Editing a nanobody against a PDZ domain-containing protein

The target is a PDZ domain-containing protein from Rhabditida, possibly just one domain of it: MGDKNGGAPTMDIEIPMEEGEPLGATPNDKLIITKVQGGTIAEGKLRIGDQIIKVNGQSISDQTSFFKALRYAPPLARLTIIRWVLT

The starting nanobody, numbered sequentially along its chain: QVQLQESGGGLEQPGGSLRLSCATSGVISDFLFVGWYRQAPGKQRELVATFIRGEPPIYADFVEGRFTISRDNAKNTVYLQMNGLRPEDTAVYYCHALKDGSSSPEENQYWGQGTQVTVSS

Folding the sequences together gives this model.
Amino acid sequence: MGDKNGGAPTMDIEIPMEEGEPLGATPNDKLIITKVQGGTIAEGKLRIGDQIIKVNGQSISDQTSFFKALRYAPPLARLTIIRWVLT
Amino acid sequence: QVQLQESGGGLEQPGGSLRLSCATSGVISDFLFVGWYRQAPGKQRELVATFIRGEPPIYADFVEGRFTISRDNAKNTVYLQMNGLRPEDTAVYYCHALKDGSSSPEENQYWGQGTQVTVSS
């Protein structure tokens, strides 16, 4: 079972997404979100500091694999994330 | 194990300035995140500003250009320059750091004890 977690919650965030629709969140090279644009499908769902680890069950570890997986995710991107910053 | 110690809080008037310091026992460039959160009474802790490794610093929208995060790598210290202080900035300010590591934030995430900032007329 999930050994996820000595403390950081891992959670699924579901984002309905049309083909070609931009996510509106910017990951860095470790897939940590550094910006969320207002008015986008990511707003209110992803937060700065979230680290993306899967797209629709597929493990991913870099920006290239993330954006490739995201291209095939429509109509629903289910992102598995670690929410590192617990406020 | 990383220790974080904040200082520089205090009482100010609206429009005033304070400079917060966070001394770290770790090497700042090793952190994925290092920065500042705040918590006002009865509210949830919220991001103020943070460095993310390899990126420009990030600021919460409410900062509105009034605060500047900076660091001195030789002293392993992170700063928050707070200008244009408002009563709604009243809060305990916490230094926060996240080390690069496994998916276990209890082992990789660190918080300081906090420093009180009070802004009142």
């Amino acid at each position: 079972m999930g050994d996820k977690n000595g403390g950081a919650p891992t959670m699924d965030i579901e984002i309905p997404m049309e083909e070609g629709e931009p996510l509106g969140a910017t990951p860095n090279d470790k897939l940590i979100i550094t910006k969320v644009q207002g008015g986008t499908i990511a707003e209110g769902k992803l937060r700065i500091g979230d680290q993306i680890i899967k797209v629709n069950g597929q493990s991913i570890s870099d920006q290239t694999s993330f954006f490739k997986a995201l291209r095939y995710a429509p109509p629903l991107a289910r992102l598995t994330i670690i929410r590192w910053v617990l406020t | 194990q990383v220790q974080l110690q904040e200082s520089g809080g205090g009482l100010e008037q609206p429009g005033g300035s304070l400079r917060l310091s966070c001394a770290t026992s770790g090497v700042i460039s090793d952190f994925l995140f290092v920065g500042w959160y705040r918590q006002a009474p009865g509210k949830q802790r919220e991001l103020v500003a943070t460095f993310i490794r390899g990126e420009p610093p990030i600021y919460a929208d409410f900062v509105e250009g009034r605060f500047t995060i900076s660091r001195d790598n030789a002293k392993n210290t992170v700063y928050l320059q707070m200008n244009g202080l408002r009563p709604e900035d009243t809060a305990v300010y916490y230094c926060h750091a996240l080390k690069d590591g496994s998916s276990s934030p209890e082992e990789n995430q660190y918080w300081g004890q906090g420093t009180q900032v009070t802004v009142s007329s």

Every structure and outcome here is a computed prediction, and none has been measured.

Trial 1. Following S103I, the binder is predicted to hold the target more tightly. In CDR3, Ser103 grazes the target's Ala8 and Trp84, whereas isoleucine grazes Gly7 and Ala8. The binder's Phe33 gains contact with Trp84, and its Pro105 leaves Ala8. The benefit may therefore come from the interface resettling. This variant becomes the parent, the design that further edits build on.

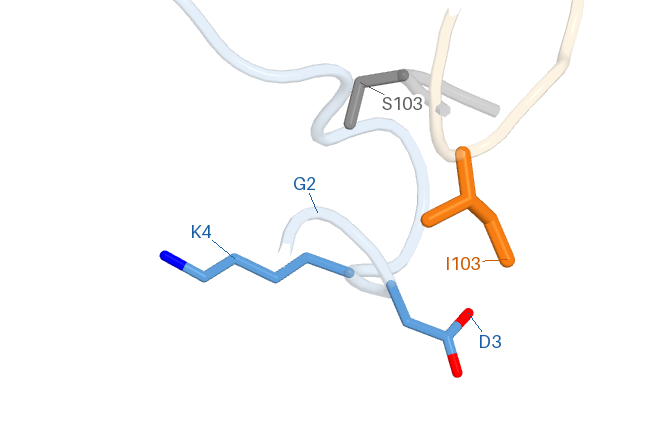
S103I near target Gly2, Asp3 and Lys4, old binder overlaid on the new pose, with the old side chain gray, the new one orange and target residues blue. Only one of the repeated predictions is pictured each time, with dashes for its possible hydrogen bonds; some don't hold up in repeat predictions, and the text doesn't count them.

Trial 2. If H96R and S102R are applied, predicted binding drops sharply. In the parent's CDR3, His96 rests against target Val85 and Ser102 skims Ala8. The variant has no reliable pose. A long, charged arginine may fit poorly beside valine, but either edit could be responsible.

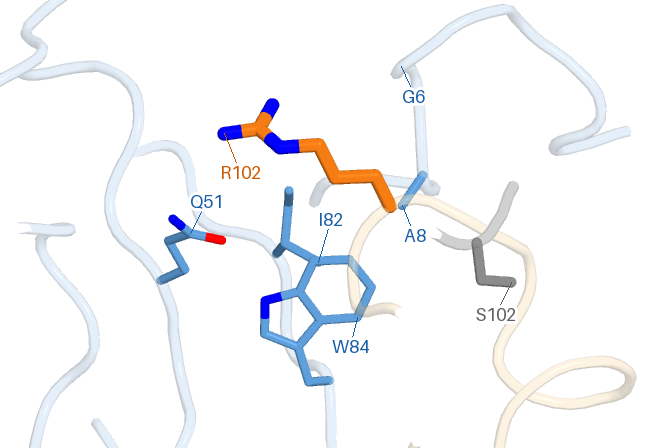
S102R on the parent's pose, with target Gly6, Ala8, Gln51, Ile82 and Trp84.

Trial 3. Here's what F33Y with L98I does: it greatly lowers predicted affinity. Phe33, in CDR1, lies against the target's Gly49, Trp84 and Val85, and CDR3's Leu98 also meets Trp84. Tyrosine adds a hydroxyl to this largely nonpolar patch, while isoleucine moves a branch closer to the backbone. No dependable pose emerges to show which matters.

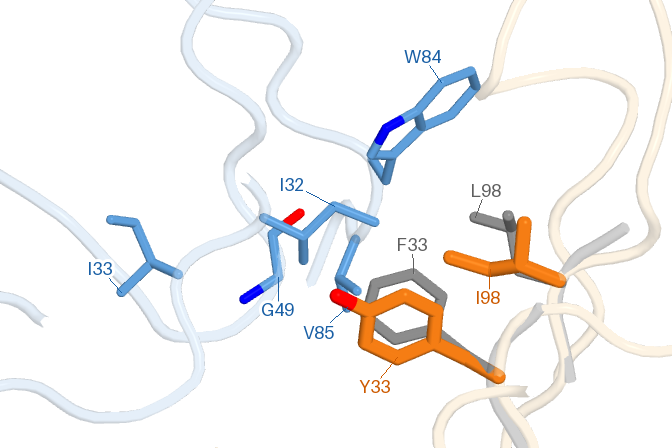
F33Y and L98I on the parent's pose, with target Ile32, Ile33, Gly49, Trp84 and Val85.

Trial 4. Variant F33V with L98G, modelled against the target, shows a large loss in affinity. Both binder residues shrink, and the model cannot place the variant convincingly. Removing a ring and an entire leucine side chain plausibly leaves target Trp84 with too little to lean on.

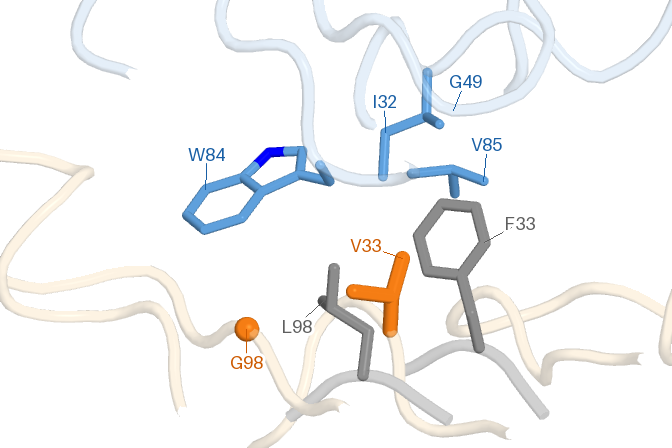
F33V and L98G, with target Ile32, Gly49, Trp84 and Val85.

Trial 5. The expected effect of F33T with S102D on affinity is strongly detrimental. Small, polar threonine replaces the ring that covers target Gly49, Trp84 and Val85, and a negative charge arrives near Ala8. The pose again becomes uncertain. Losing the ring seems the likelier cause, though the edits are not separated.

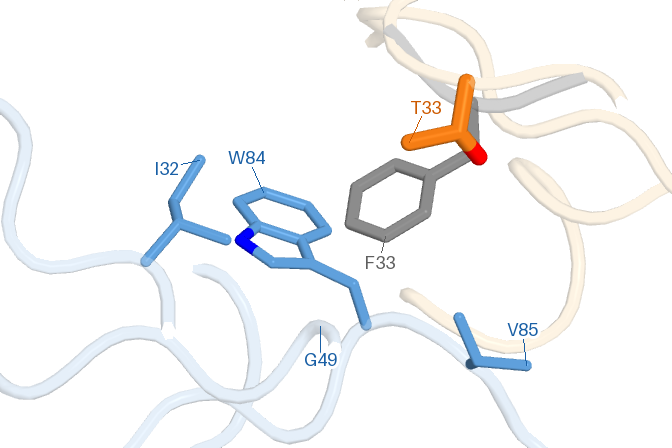
F33T on the parent's pose, with target Ile32, Gly49, Trp84 and Val85.

Trial 6. The E106R variant's predicted affinity stays about level with the parent's. Both glutamate and arginine at this CDR3 position lie against target Leu86, although the neighboring Pro105 loses its own contact with that leucine. The carbon stretch of either side chain may suffice here. The edit is not kept.

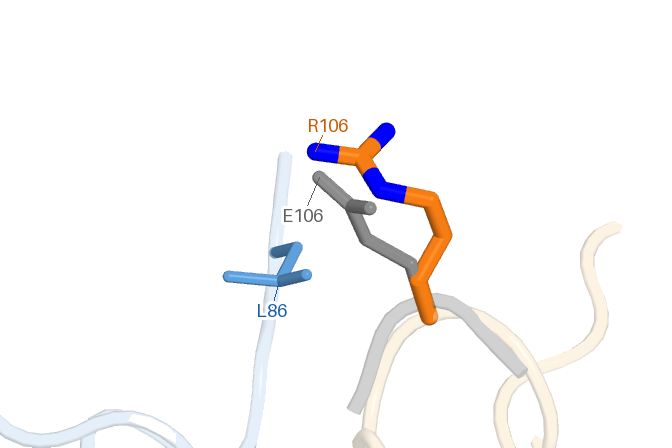
E106R beside target Leu86.

Trial 7. Following L98I, the binder is expected to bind about as tightly as the parent. Isoleucine keeps target Trp84 and also reaches Val85. Elsewhere, binder Leu32 loses target Ile32, and binder Glu55 nears the similarly charged Asp29. The parent stays, but since L98I is tolerated alone, F33Y becomes the main suspect in trial 3.

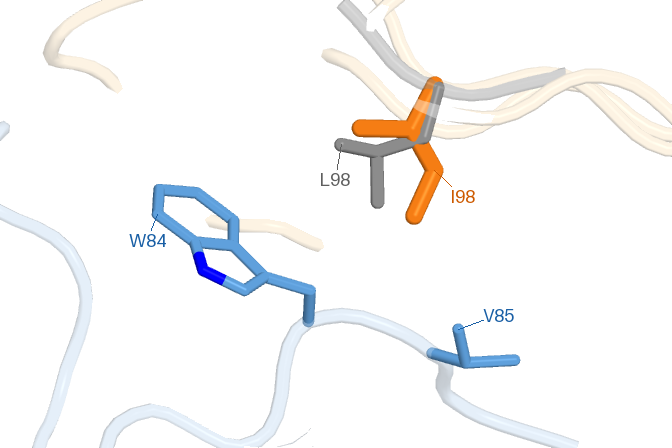
L98I with target Trp84 and Val85.

Trial 8. If F33L and E55M are applied, computed binding falls steeply, and no trustworthy pose remains. Leucine is hydrophobic but lacks the flat face of Phe33. In CDR2, Glu55 hydrogen-bonds to target Asn28 and sits against it and Thr34, and methionine is a poor substitute for that polar bond. Either loss could matter.

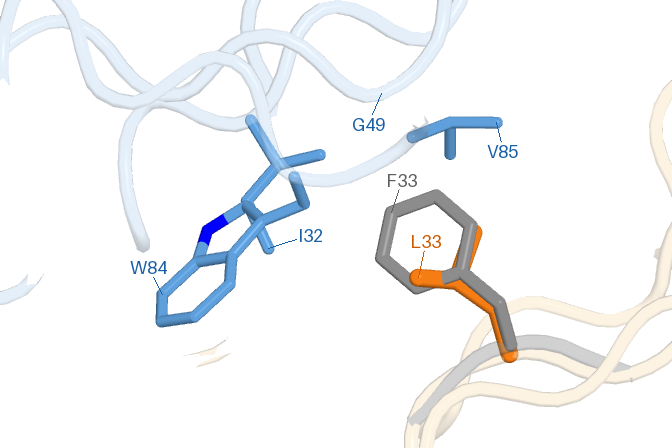
F33L on the parent's pose, with target Ile32, Gly49, Trp84 and Val85.

Trial 9. Here's what S102T with I103L does: it leaves predicted affinity essentially unchanged. Thr102 brushes target Gly6 and Gly7 as well as the Ala8 that serine touches, and Leu103 grazes Gly7 and Ala8 just as isoleucine does. Binder Leu32 slips off target Ile32. These conservative swaps at light contacts are not carried forward.

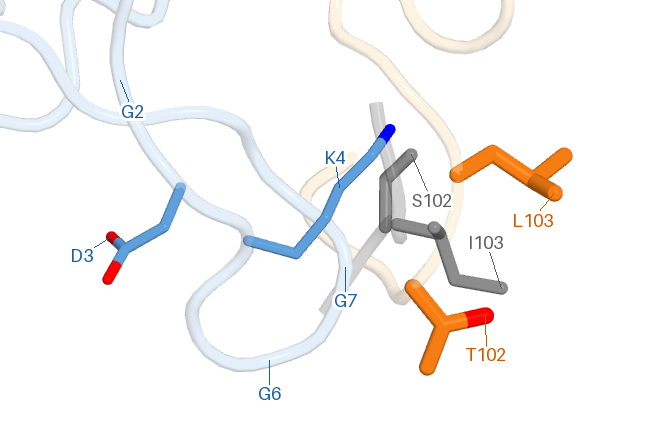
I103L and S102T, with target Gly2, Asp3, Lys4, Gly6 and Gly7.

Trial 10. Variant E55S with S104A shows a loss in modelled affinity. Ser55 still hydrogen-bonds to target Asn28 but no longer nestles against Asn28 and Thr34. Ala104, like the serine before it, only skims Pro9. Binder Leu32 moves from target Ile32 to Trp84, Ile52 picks up Ile32, and Glu106 loses Leu86. Glutamate's length may matter beyond its hydrogen bond, although the second edit clouds that reading.

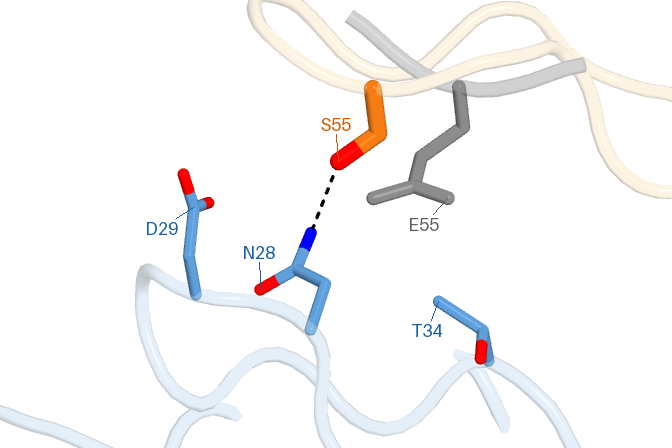
E55S with target Asn28, Asp29 and Thr34.

Trial 11. The predicted effect of P105D on affinity is severely detrimental. Pro105 fits against the target's Pro9, Trp84 and Leu86, while aspartate makes no lasting contact. The pose shifts, separating binder Tyr37 from Thr87, Glu55 from Thr34 and Glu106 from Leu86. Proline probably supplies both a nonpolar surface and a backbone constraint that shapes CDR3.

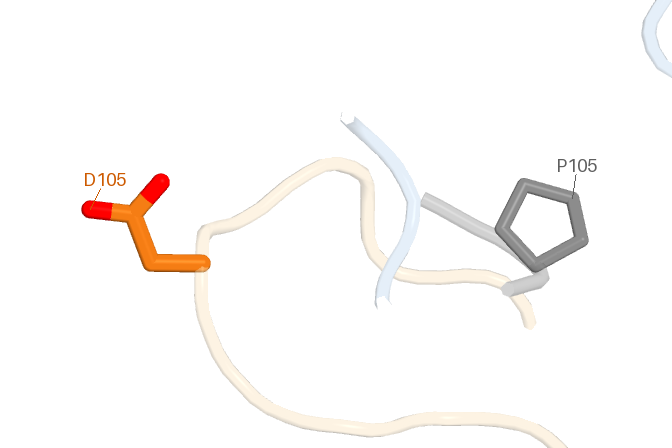
P105D, old binder overlaid on the new pose, with no target residue close enough to draw.

Trial 12. With L32W and Q109F, affinity probably sinks far below the parent's, as the model finds no credible pose. In the parent, CDR1's Leu32 contacts target Ile32, and CDR3's Gln109 lies along Val85 and Leu86, hydrogen-bonding to the Leu86 backbone. Phenylalanine's side chain cannot make that bond, and tryptophan may crowd Ile32. Neither explanation is tested alone.

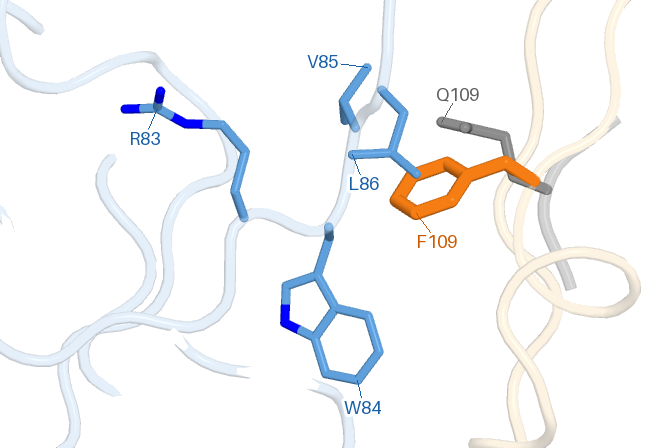
Q109F on the parent's pose, with target Arg83, Trp84, Val85 and Leu86.

Trial 13. Following I58A and I103Y, the binder is predicted to bind more tightly. In CDR2, Ala58 keeps isoleucine's contact with target Ile48, and Tyr103 still only grazes Gly7 and Ala8. Binder Ile52 gains contact with Thr34, while Glu55 approaches the like-charged Asp29. Less bulk at 58 may let CDR2 seat better, but the credit belongs to the pair. Both edits enter the new parent.

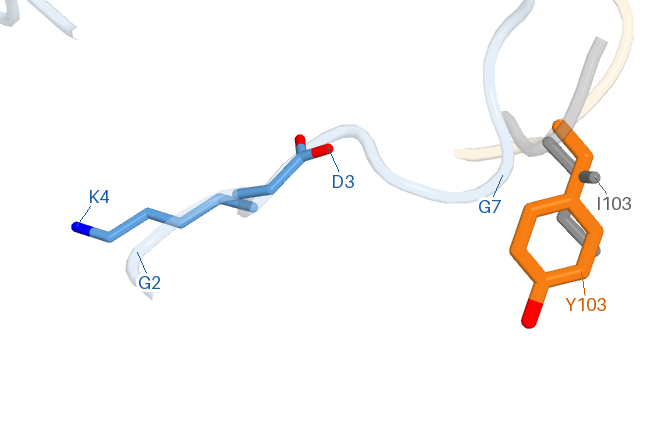
I103Y with target Gly2, Asp3, Lys4 and Gly7.

Trial 14. If I52Y and Y103M are applied, expected binding drops heavily and the pose is no longer well defined. Ile52 sits against target Thr34, where a tyrosine ring may be too large. Methionine replaces a residue that only brushes Gly7 and Ala8, but it cannot be cleared of blame.

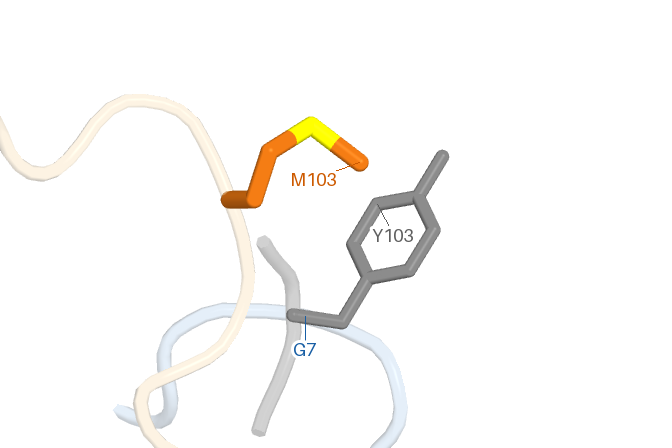
Y103M near target Gly7.

Trial 15. Here's what E106R does to the current parent: it lowers predicted affinity. Glutamate rests against target Leu86, whereas arginine now makes only glancing contact. The same edit is neutral in trial 6, so tolerance at this position appears to depend on the rest of the binder.

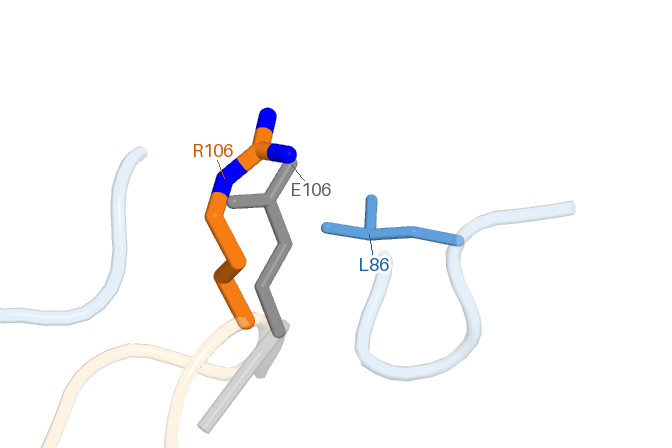
E106R next to target Leu86.

Trial 16. Variant P105L with E106K shows a large loss in computed affinity. Position 105 gives up target Pro9, Trp84 and Leu86 for a faint touch on Gly7. Lys106 does not hold glutamate's contact with Leu86, and framework Trp111 loses Thr87. Together with trial 11, this suggests that proline's shape matters beyond its hydrophobicity, though lysine may share the blame.

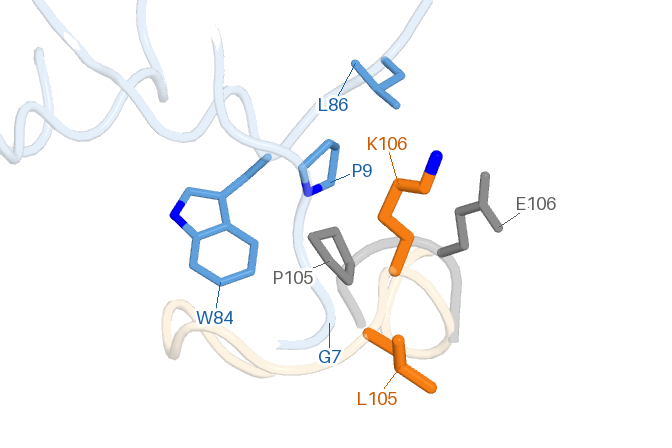
P105L and E106K, old binder overlaid on the new pose, with target Gly7, Pro9, Trp84 and Leu86.

Trial 17. The modelled effect of Y103W on affinity is strongly detrimental. Tyrosine skims target Gly7 and Ala8, and tryptophan skims Gly6 and Gly7. So small a change in contacts does not explain so large a drop.

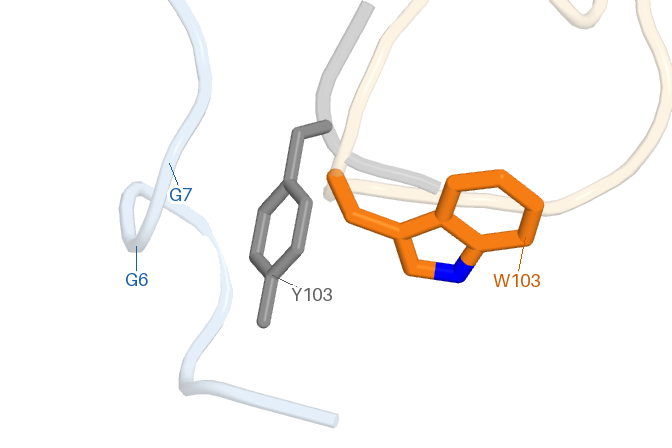
Y103W with target Gly6 and Gly7.

Trial 18. With R53K and Y103S, predicted affinity rises above the parent's. Neither arginine nor lysine at CDR2 position 53 makes a persistent target contact. Ser103 replaces tyrosine's light touch with a backbone-to-backbone hydrogen bond to target Ala8. A small side chain may let the two backbones meet, but the starting binder has the same serine without that bond, so context matters and neither edit gets sole credit. Both are kept.

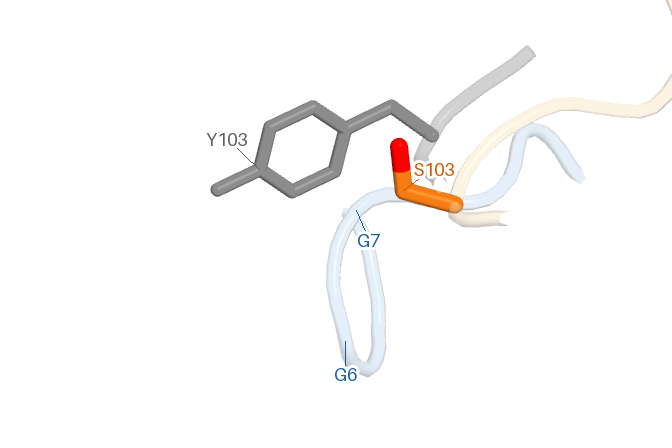
Y103S with target Gly6 and Gly7.

The trial 18 variant is the best design overall: QVQLQESGGGLEQPGGSLRLSCATSGVISDFLFVGWYRQAPGKQRELVATFIKGEPPAYADFVEGRFTISRDNAKNTVYLQMNGLRPEDTAVYYCHALKDGSSSPEENQYWGQGTQVTVSS

It has a confidently modelled interface and is predicted to bind far better than the start. Because position 103 has returned to serine, the only net edits are R53K and I58A.

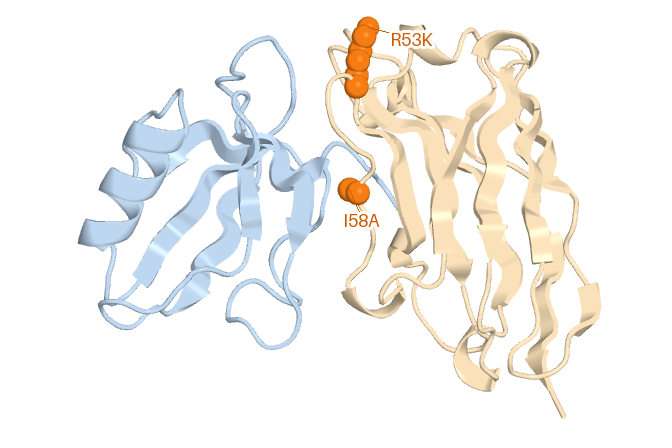
The final complex, target pale blue and binder pale orange, with side chains that differ from the start as orange spheres.

So what does this target want? The predictions favor nonpolar coverage of its Trp84, Val85 and Leu86. On the binder, that means phenylalanine at 33, which also reaches target Ile32 and Gly49, leucine or isoleucine at 98, and proline at 105. Every variant replacing Phe33 or Pro105 fares much worse, although only P105D is tested alone. Around this core, the models favor keeping His96 against Val85, Glu106 against Leu86, and Gln109 for its bond to the Leu86 backbone. Framework Tyr37 and Trp111 meet Thr87.

In CDR2, the favored arrangement has Ile52 against target Thr34, and Glu55 reaching Asn28 and Thr34 despite the nearby Asp29. Alanine suffices at 58, where it joins framework Leu47 against target Ile48. Lys53 accompanies a gain without a steady contact of its own. Position 103 accepts several side chains and ends as a serine whose backbone bonds to Ala8.

The predictions argue against aspartate at 105, tryptophan at 103 and positive charge at 106. With less certainty, since these edits come in pairs, they also disfavor arginine at 96 or 102, large rings at 32, 52 or 109, and shortening the side chains at 55 or 98.